Designing a minibinder for an arginine-rich surface

Arginine presents a binder with a chemical problem. Its charged tip can form salt bridges and hydrogen bonds, but water competes for both, and its long side chain is costly to hold still. The site studied here, on an actinomycete protein containing a type II restriction enzyme NaeI domain, mixes many arginines with a few acidic and nonpolar residues. All structures and binding outcomes below come from computer prediction, not from measurement.

Target sequence: MDMQADPARDAVVLELRRLDPGAQSTGQVLRDTFDQLYDGVRTQRYRWDQLFKTEKTHFGTLIEINLQRQFKYADGRKLDYSISGHEVDAKYSQSVGGWMLPPEAVGELCMVITASDARSKFSLGVVRASENLLNGGSNRDAKRTLSAAGRSAIKWLQKDADLPPNTLLQMPAEDVTAVLAAGAGTSRVSELFRRTVGQVVGRAAVATAAAQLDVTRRVRGGQSGSRDPLASEGIVILGGAYDWQRDAARQLGLPVPRRTEYVAGYVSPPSAGGNGRVAHGPTGILLSAATAETRKGFSPAWYGERRGRA

Starting binder, 66 residues: DELYNRILYLIEQLDDEELREDLKELLRSGAFTEENYEQYRREFKEDGEDSEEVKEIFRLMRESQR

Folding the sequences together gives this model.
């Protein structure tokens, strides 16, 4: 209905698409903001329903801050941002249509955001909160909501797009319990990977399991890391921070981890004459993809030279 | 702040990329504290990461906690 020309809205939409094709960086910012709020290292929390109400109400403000930091949006004069020279206010809600618009947002451009960790979905759109796009009346705080016409007028950059996964939330609850009960921090990280083979594992899940901020150290080899024990069990751990490890994940047919992610795979030393998927370590040693039933222990030397020896 | 930059400079001189990244994570994340100094020294030593350069990095990191 109100899809008349709005050059300012169109300019903002175009700029958002230019800065963040497919809203992929926005998805990651939302993932990081959930993880920031859970504070899993200290609290071992990983679910939205474990948060206090005051923490939940803080989430929208954290999103606004973290998006501005990511994309370097300028401060607005009256609203949160100036994007392509236009005033934009950011609004978060758990669901489409739940955005509560204060009186100063009426007539203004709104960047509307939904994110649900439980559904692993997010949405990002732009709408002008014109009077004809708002429900009549207001609550005690004079806040208003978009009408059905207003919701239809949203220019979506992404709608119900996949949020980068919450590893612990996607695990069976009994598996998370087992991970958190598995003794010391490195033992918990090992148990996490044993229970998530073939799945991408986020940095926050490792940090929460370990109850430690030094995630890279907990995952690597040596006495303090998970790679050596899991190598003896036929489980390789590959991190997305290094090109050769992403290549190895691809070679083994595993999901390729992003920079802040890991993946574990079942492997064995190569069999003679095999046709299966194989991955090269940095020294040229091969590992073959395996199943839980065919996995065999391998030498941690596959990862390359280790500086530590027990 | 001069101490922080000195620590970072020494880390960047190490030949081992993974060791450099581990030490940068400790420095930047706040994982390293006076209370856990001995734990980390033991872990790195057990992993064979106990060169004079690494010892000096840890000494300075400990100093920076004061």
């Amino acid at each position: 209905m109100d899809m008349q020309a709005d050059p300012a809205r169109d300019a903002v939409v175009l700029e958002l698409r230019r800065l963040d094709p497919g809203a992929q960086s926005t998805g990651q910012v939302l993932r990081d903001t959930f993880d920031q709020l859970y504070d899993g290292v200290r609290t071992q929390r990983y679910r939205w329903d474990q948060l206090f109400k005051t923490e939940k109400t803080h989430f929208g403000t954290l999103i606004e801050i973290n998006l501005q930091r990511q994309f370097k949006y300028a401060d607005g004069r009256k609203l949160d941002y100036s994007i392509s020279g236009h005033e934009v206010d950011a609004k978060y809600s758990q669901s489409v249509g739940g955005w509560m618009l204060p009186p100063e947002a009426v007539g203004e451009l709104c960047m509307v955001i939904t994110a649900s960790d439980a559904r692993s979905k997010f949405s990002l759109g732009v709408v002008r909160a014109s009077e004809n796009l708002l429900n009549g009346g207001s609550n005690r705080d004079a806040k208003r909501t978009l009408s059905a016409a207003g919701r239809s007028a949203i220019k979506w950059l992404q709608k119900d797009a996949d949020l980068p996964p919450n590893t612990l939330l996607q695990m069976p609850a009994e598996d998370v319990t087992a991970v958190l009960a598995a003794g010391a921090g490195t033992s918990r990280v090992s148990e996490l990977f044993r229970r998530t083979v073939g799945q991408v594992v986020g940095r926050a899940a490792v940090a929460t399991a370990a109850a430690q901020l030094d995630v890279t150290r907990r995952v690597r080899g040596g006495q303090s890391g998970s790679r050596d024990p899991l190598a003896s069990e036929g489980i390789v751990i590959l991190g997305g921070a290094y090109d050769w490890q992403r290549d190895a994940a691809r070679q083994l047919g595993l999901p390729v981890p992003r920079r802040t992610e890991y993946v574990a795979g079942y492997v064995s030393p190569p069999s003679a004459g095999g046709n299966g998927r194989v991955a090269h370590g940095p020294t040229g040693i091969l590992l073959s993809a395996a199943t839980a039933e065919t996995r065999k222990g391998f030498s941690p030397a596959w990862y390359g030279e280790r500086r530590g020896r027990a | 702040d001069e101490l922080y930059n000195r620590i970072l400079y020494l880390i960047e001189q190490l030949d081992d990329e993974e060791l450099r990244e581990d030490l940068k994570e400790l420095l930047r994340s706040g994982a390293f504290t006076e209370e856990n100094y001995e734990q980390y020294r033991r872990e790195f030593k057990e992993d064979g990461e106990d060169s004079e350069e690494v010892k000096e990095i840890f000494r300075l990191m400990r100093e920076s906690q004061r």

Each candidate is made from the incumbent, the best design so far, and compared with it. Mutations always refer to the binder.

1. L19→Q is predicted to leave binding essentially unchanged. In helix 2, L19 only grazes target R220 and R307, and glutamine still grazes R220. Such a peripheral position apparently accepts either a nonpolar or a neutral polar side chain. The starting design remains the incumbent.

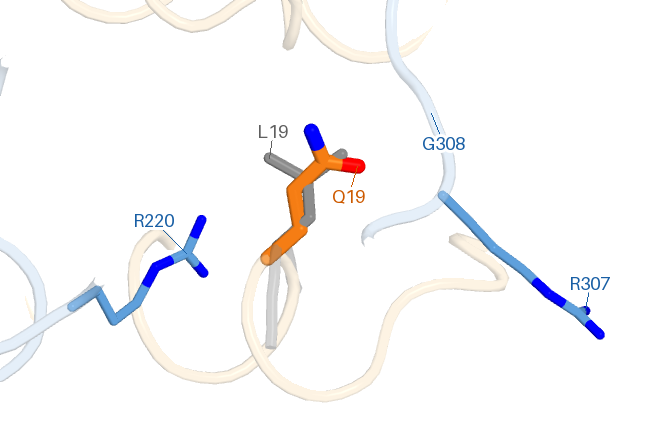
L19→Q beside target R220, R307 and G308, with the old side chain gray, the new one orange and the target's residues blue. Each close-up shows one of several predicted models, with close polar atoms joined by dashes; some don't hold up in repeat predictions, and the text doesn't count them.

2. D16→Y, E46→Y and E49→Q come out behind in the prediction, with no reliable placement on the target. In the incumbent, loop residue D16 rests against target R307, E46 skims target Q223, and E49 forms salt bridges with target R217, R220 and R307. Removing three negative charges, especially that of E49, plausibly weakens the attraction. The mutations are dropped.

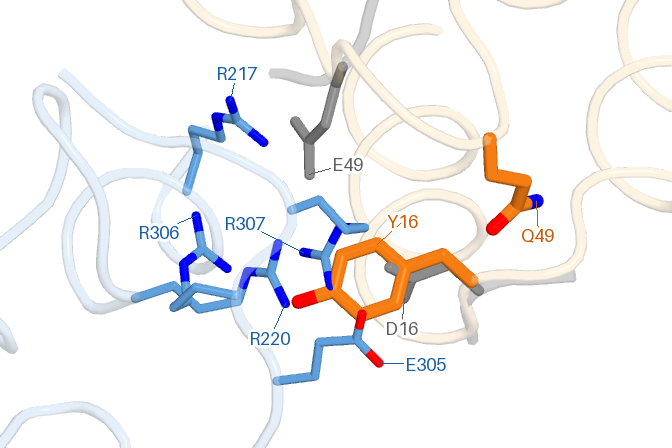
D16→Y and E49→Q overlaid on the earlier pose, near target R217, R220 and R307.

3. Y40→W, F44→I and E46→H, all in helix 3, are predicted to diminish binding. Y40 touches and hydrogen-bonds to target D214, F44 lies against target R217, and E46 is marginal. The candidate has no dependable pose, so we can only suspect that the larger ring or the branched isoleucine fits poorly. The incumbent stands.

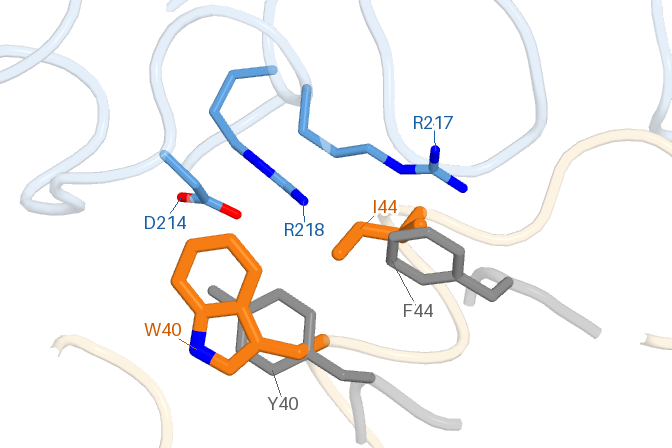
Y40→W and F44→I overlaid on the earlier pose, near target D214, R217 and R218.

4. D22→S, E25→D and S29→T, all in helix 2, are predicted to boost binding. Serine gives up the salt bridges from D22 to target R217 and R220. The shorter D25 keeps its salt bridge to target R203 and its hydrogen bonds to target V215 and T216, but no longer presses against target D214. T29 lightly touches target R203 as well as L213. Less crowding of negative charge around target D214 may outweigh the lost bridges, though no single mutation can be credited. This becomes the incumbent.

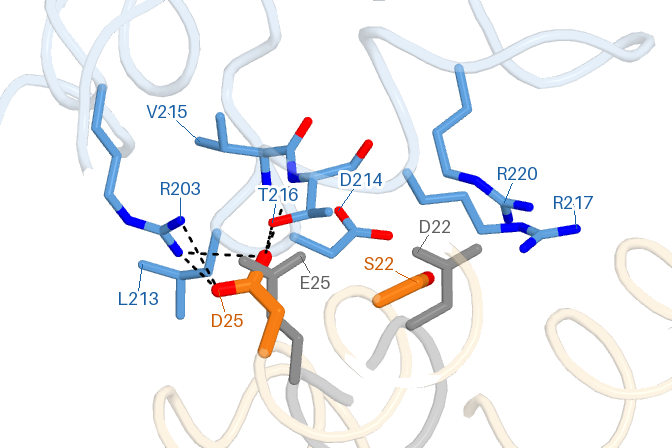
E25→D and D22→S with target R203, D214, T216, R217 and R220.

5. L26→P, T29→V and E46→D come out far behind, and no convincing complex is predicted. L26 lies against target D214, while T29 and E46 make only glancing contacts. Proline lacks a backbone NH and could disrupt helix 2 right beside D25, which makes it the leading suspect. None is kept.

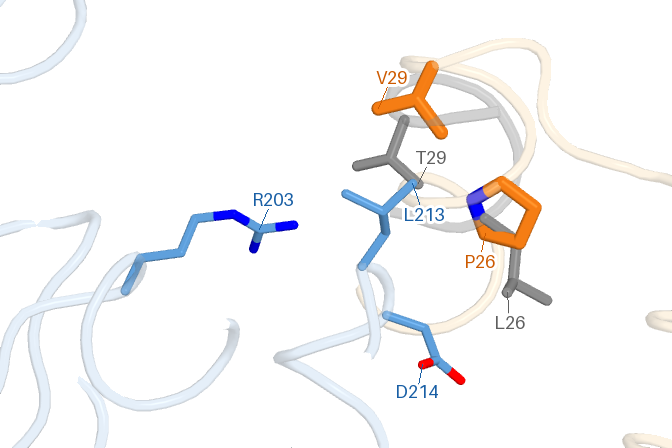
T29→V and L26→P overlaid on the earlier pose, near target R203, L213 and D214.

6. With E18→D, Y40→M and E49→D, predicted binding diminishes and the pose becomes uncertain. E18 in helix 2 pairs with target R220 and R227, and E49 with target R217, R220 and R306. Aspartate keeps the charge but is one carbon shorter, so it may fail to reach. Methionine also lacks the hydroxyl that Y40 offers target D214. The incumbent is unchanged.

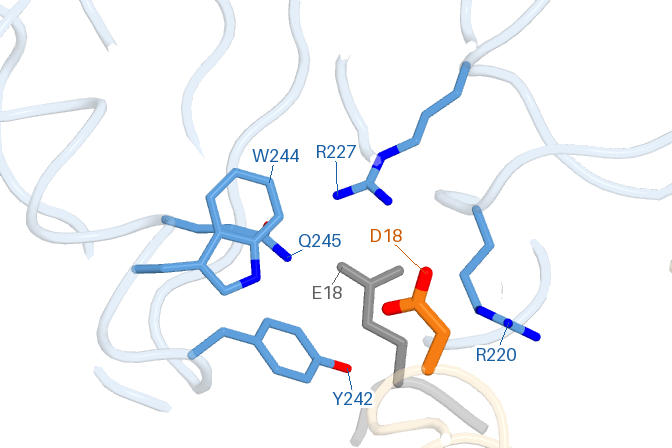
E18→D overlaid on the earlier pose, near target R220, R227 and Y242.

7. E17→R, A31→W and F44→L fall behind in the prediction, without a settled pose. E17 rests on target Y242, loop residue A31 brushes target L213 and D214, and F44 meets target R217. A charge reversal near so many arginines, a bulky loop residue and a lost aromatic ring could each contribute. All are discarded.

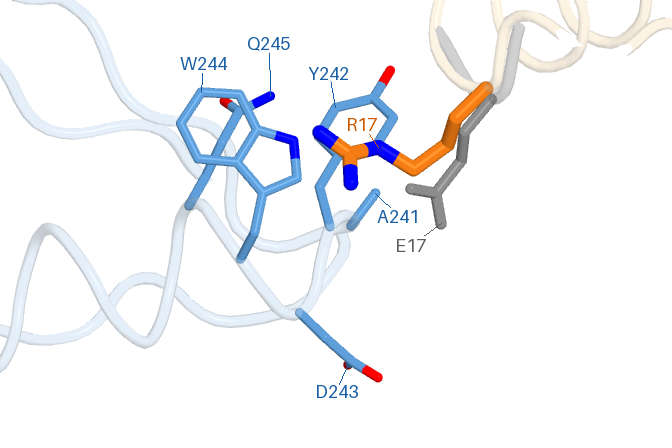
E17→R overlaid on the earlier pose, near target A241, Y242 and W244.

8. E18→S, D25→W and G48→E are predicted to diminish binding, and the binder adopts a different pose. S18 loses the salt bridges of E18 and contacts target Y242 and A310. W25 trades the polar network of D25 for packing against target V41, R203, A204 and A207. Position 48 stays peripheral, now grazing target R217. The new packing seems a poor exchange for the charge pairs, and the incumbent holds.

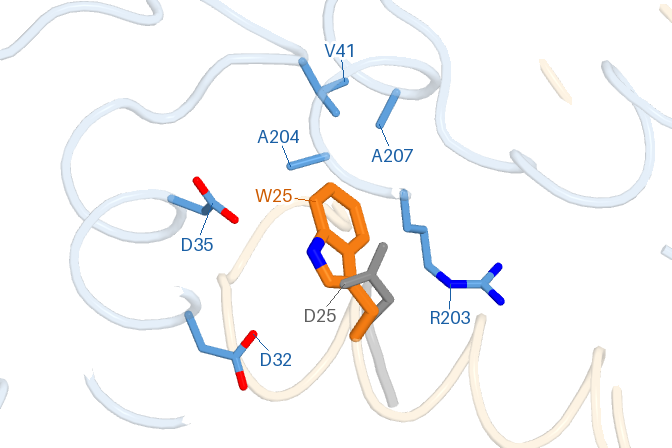
D25→W with target V41, R203, A204 and A207, the earlier binder overlaid on the new pose.

9. L19→K, D25→E and T29→S come out far behind, with no trustworthy predicted pose. Two of these restore starting residues near target R203, but now alongside S22. The third puts a positive charge where L19 grazes target R220. Repulsion is plausible, as is a mismatch between E25 and S22, and this candidate cannot separate them. It is set aside.

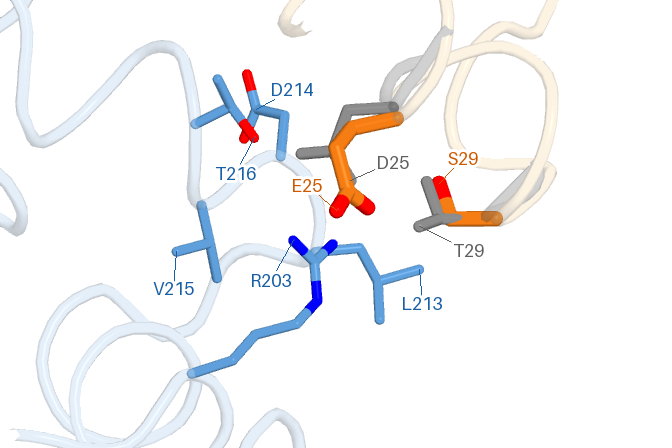
D25→E and T29→S overlaid on the earlier pose, near target R203, V215 and T216.

10. For D15→R, E17→M and E18→H, the prediction is sharply diminished binding and no well-defined complex. D15 lies against target R307, E17 against target Y242, and E18 bridges to target R220 and R227. Losing three acids and adding an arginine probably spoils the charge match of this whole stretch. The incumbent stays.

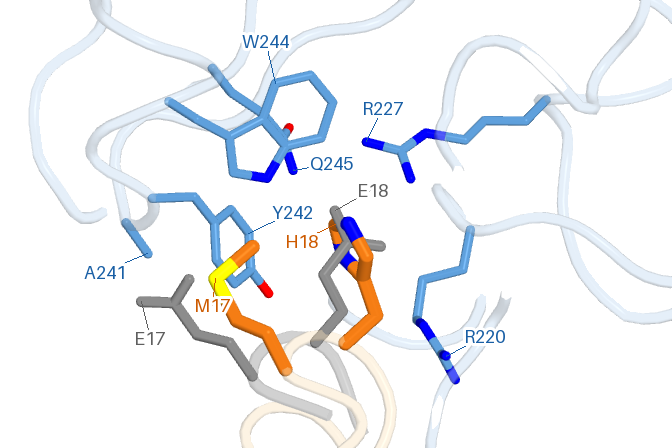
E18→H and E17→M overlaid on the earlier pose, near target R220, R227 and Y242.

11. E18→D, R28→K and A31→R come out behind, and the prediction cannot place the binder reliably. Shortening E18 again risks its salt bridges. R28 sits near the like charge of target R259, which lysine would not remedy, and R31 adds positive charge beside target L213 and D214. Nothing carries forward.

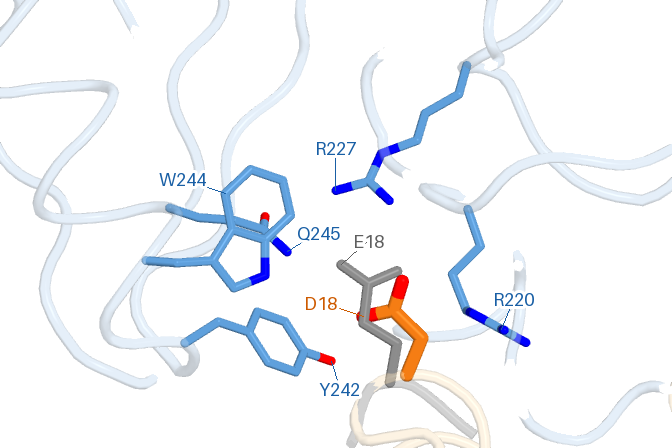
E18→D overlaid on the earlier pose, with target R220, R227 and Q245.

12. E18→Q, S22→R and E43→Y are predicted to diminish binding greatly, leaving no credible pose. Glutamine has the length of E18 without its charge. R22 would face target R217 and R220, and tyrosine cannot replace the salt bridges from E43 in helix 3 to target R217 and R218. All three make the binder more positive, a likely cause, and the incumbent remains.

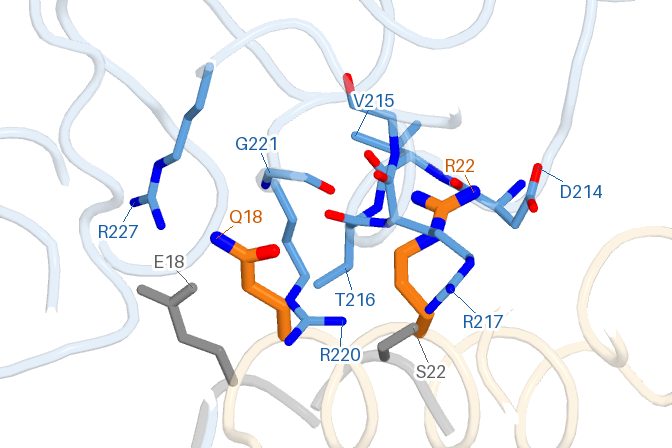
E18→Q and S22→R overlaid on the earlier pose, near target R217, R220 and R227.

13. A31→G comes out ahead in the prediction. Alanine only brushes target L213 and D214, whereas the glycine backbone hydrogen-bonds to target R42. Elsewhere, D16 and E18 gain salt bridges to target R306, while D16 leaves target R307 and E18 leaves target Y242 and Q245. This lone mutation earns the credit, perhaps because glycine lets the loop adopt a shape that seats the binder better. It joins the incumbent.

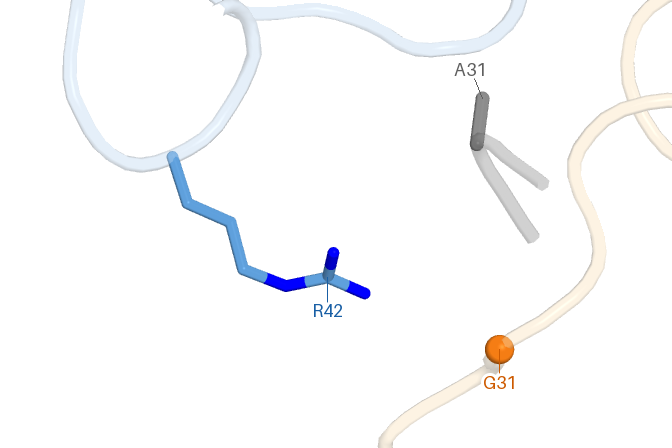
A31→G with target R42, the earlier binder overlaid on the new pose.

14. E18→L, S22→T and F44→M land far behind in the prediction, with the pose unresolved. Leucine cannot maintain the bridges from E18 to target R227 and R306. Threonine adds a branch where S22 now hydrogen-bonds to target D214, and methionine removes the ring against target R217. Any of these could matter, and none is retained.

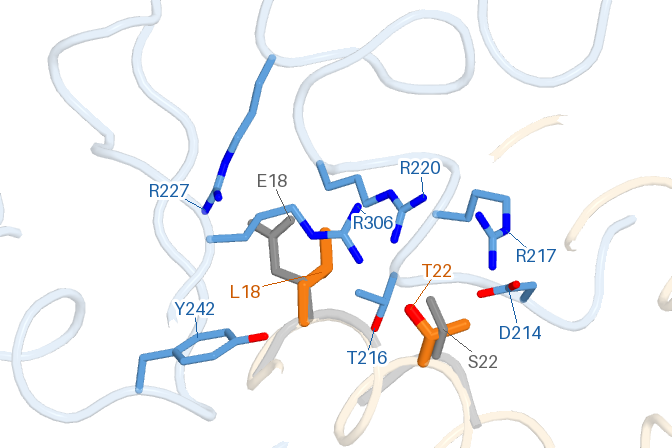
E18→L and S22→T overlaid on the earlier pose, near target D214, R227 and R306.

15. N36→D, Y40→L and R41→E, all in helix 3, are predicted to boost binding greatly, and the pose shifts. N36 only grazes target L213, but D36 packs against it and forms a salt bridge with target R42, despite the nearby negative charge of target D39. L40 loses the tyrosine's hydrogen bond to the backbone of target L213 yet still packs against L213 and D214. Position 41 makes no lasting contact either way, so any benefit there may come from overall charge. Meanwhile, E18 bridges to target R220 and E21 hydrogen-bonds to target Y242, while D16 lets go of target R306. The three mutations enter the incumbent together, their separate effects unknown.

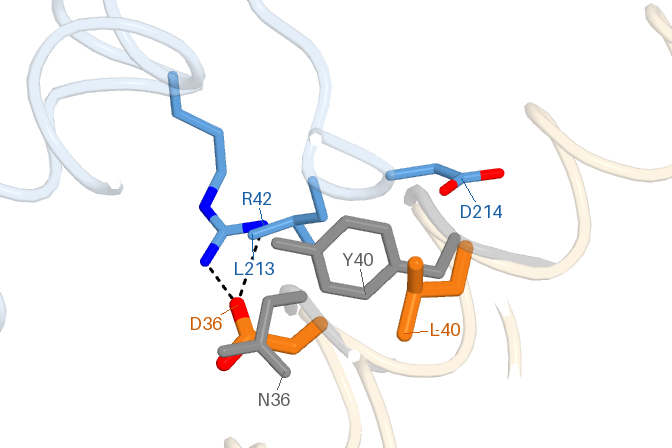
Y40→L and N36→D with target R42, L213 and D214, the earlier binder overlaid on the new pose.

16. With E17→W, L26→N and T29→Y, predicted binding falls steeply and no clear pose emerges. E17 now forms a salt bridge with target R220, T29 hydrogen-bonds to target R203, and L26 sits at the edge of target R203, L213 and D214. Large rings probably disrupt those two polar contacts, and asparagine may weaken helix 2. The incumbent is kept.

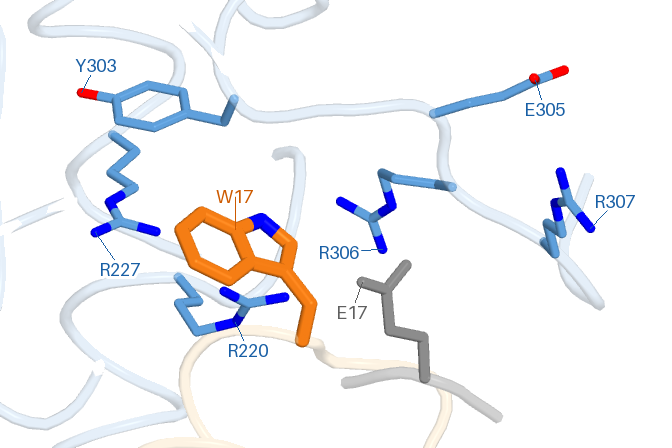
E17→W overlaid on the earlier pose, near target R220, R306 and R307.

The best design is candidate 15, which carries D22→S, E25→D, S29→T, A31→G, N36→D, Y40→L and R41→E. It comes out far ahead of the start, with a confidently predicted interface.

Final sequence: DELYNRILYLIEQLDDEELRESLKDLLRTGGFTEEDYEQLEREFKEDGEDSEEVKEIFRLMRESQR

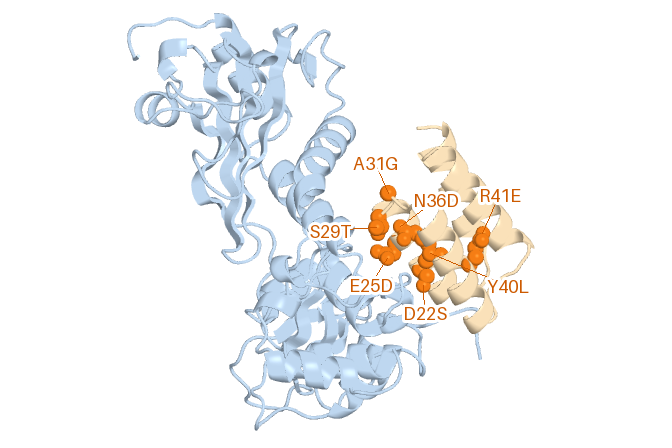
The whole final complex, with the target pale blue, the binder pale orange and the side chains that differ from the start as orange spheres.

For this target, the predictions favor acidic side chains spread along helices 2 and 3 to meet the arginines. Binder E17 and E18 pair with target R220, D25 with target R203, E35 and D36 with target R42, and D47 and E49 with target R217, with D47 also reaching target R218. Small hydroxyl residues fit between them, S22 bonding to target D214 and T29 to target R203. Binder L40, E43 and F44 pack against the target's L213–D214 loop, and glycine is favored over alanine at binder position 31.

The predictions disfavor added positive charge, proline within helix 2, and bulky rings in place of the polar contacts at 17, 25 and 29. Every candidate that replaces E18 or F44 also comes out behind. These warnings rest on combined mutations, so they identify risks without proving any one residue essential.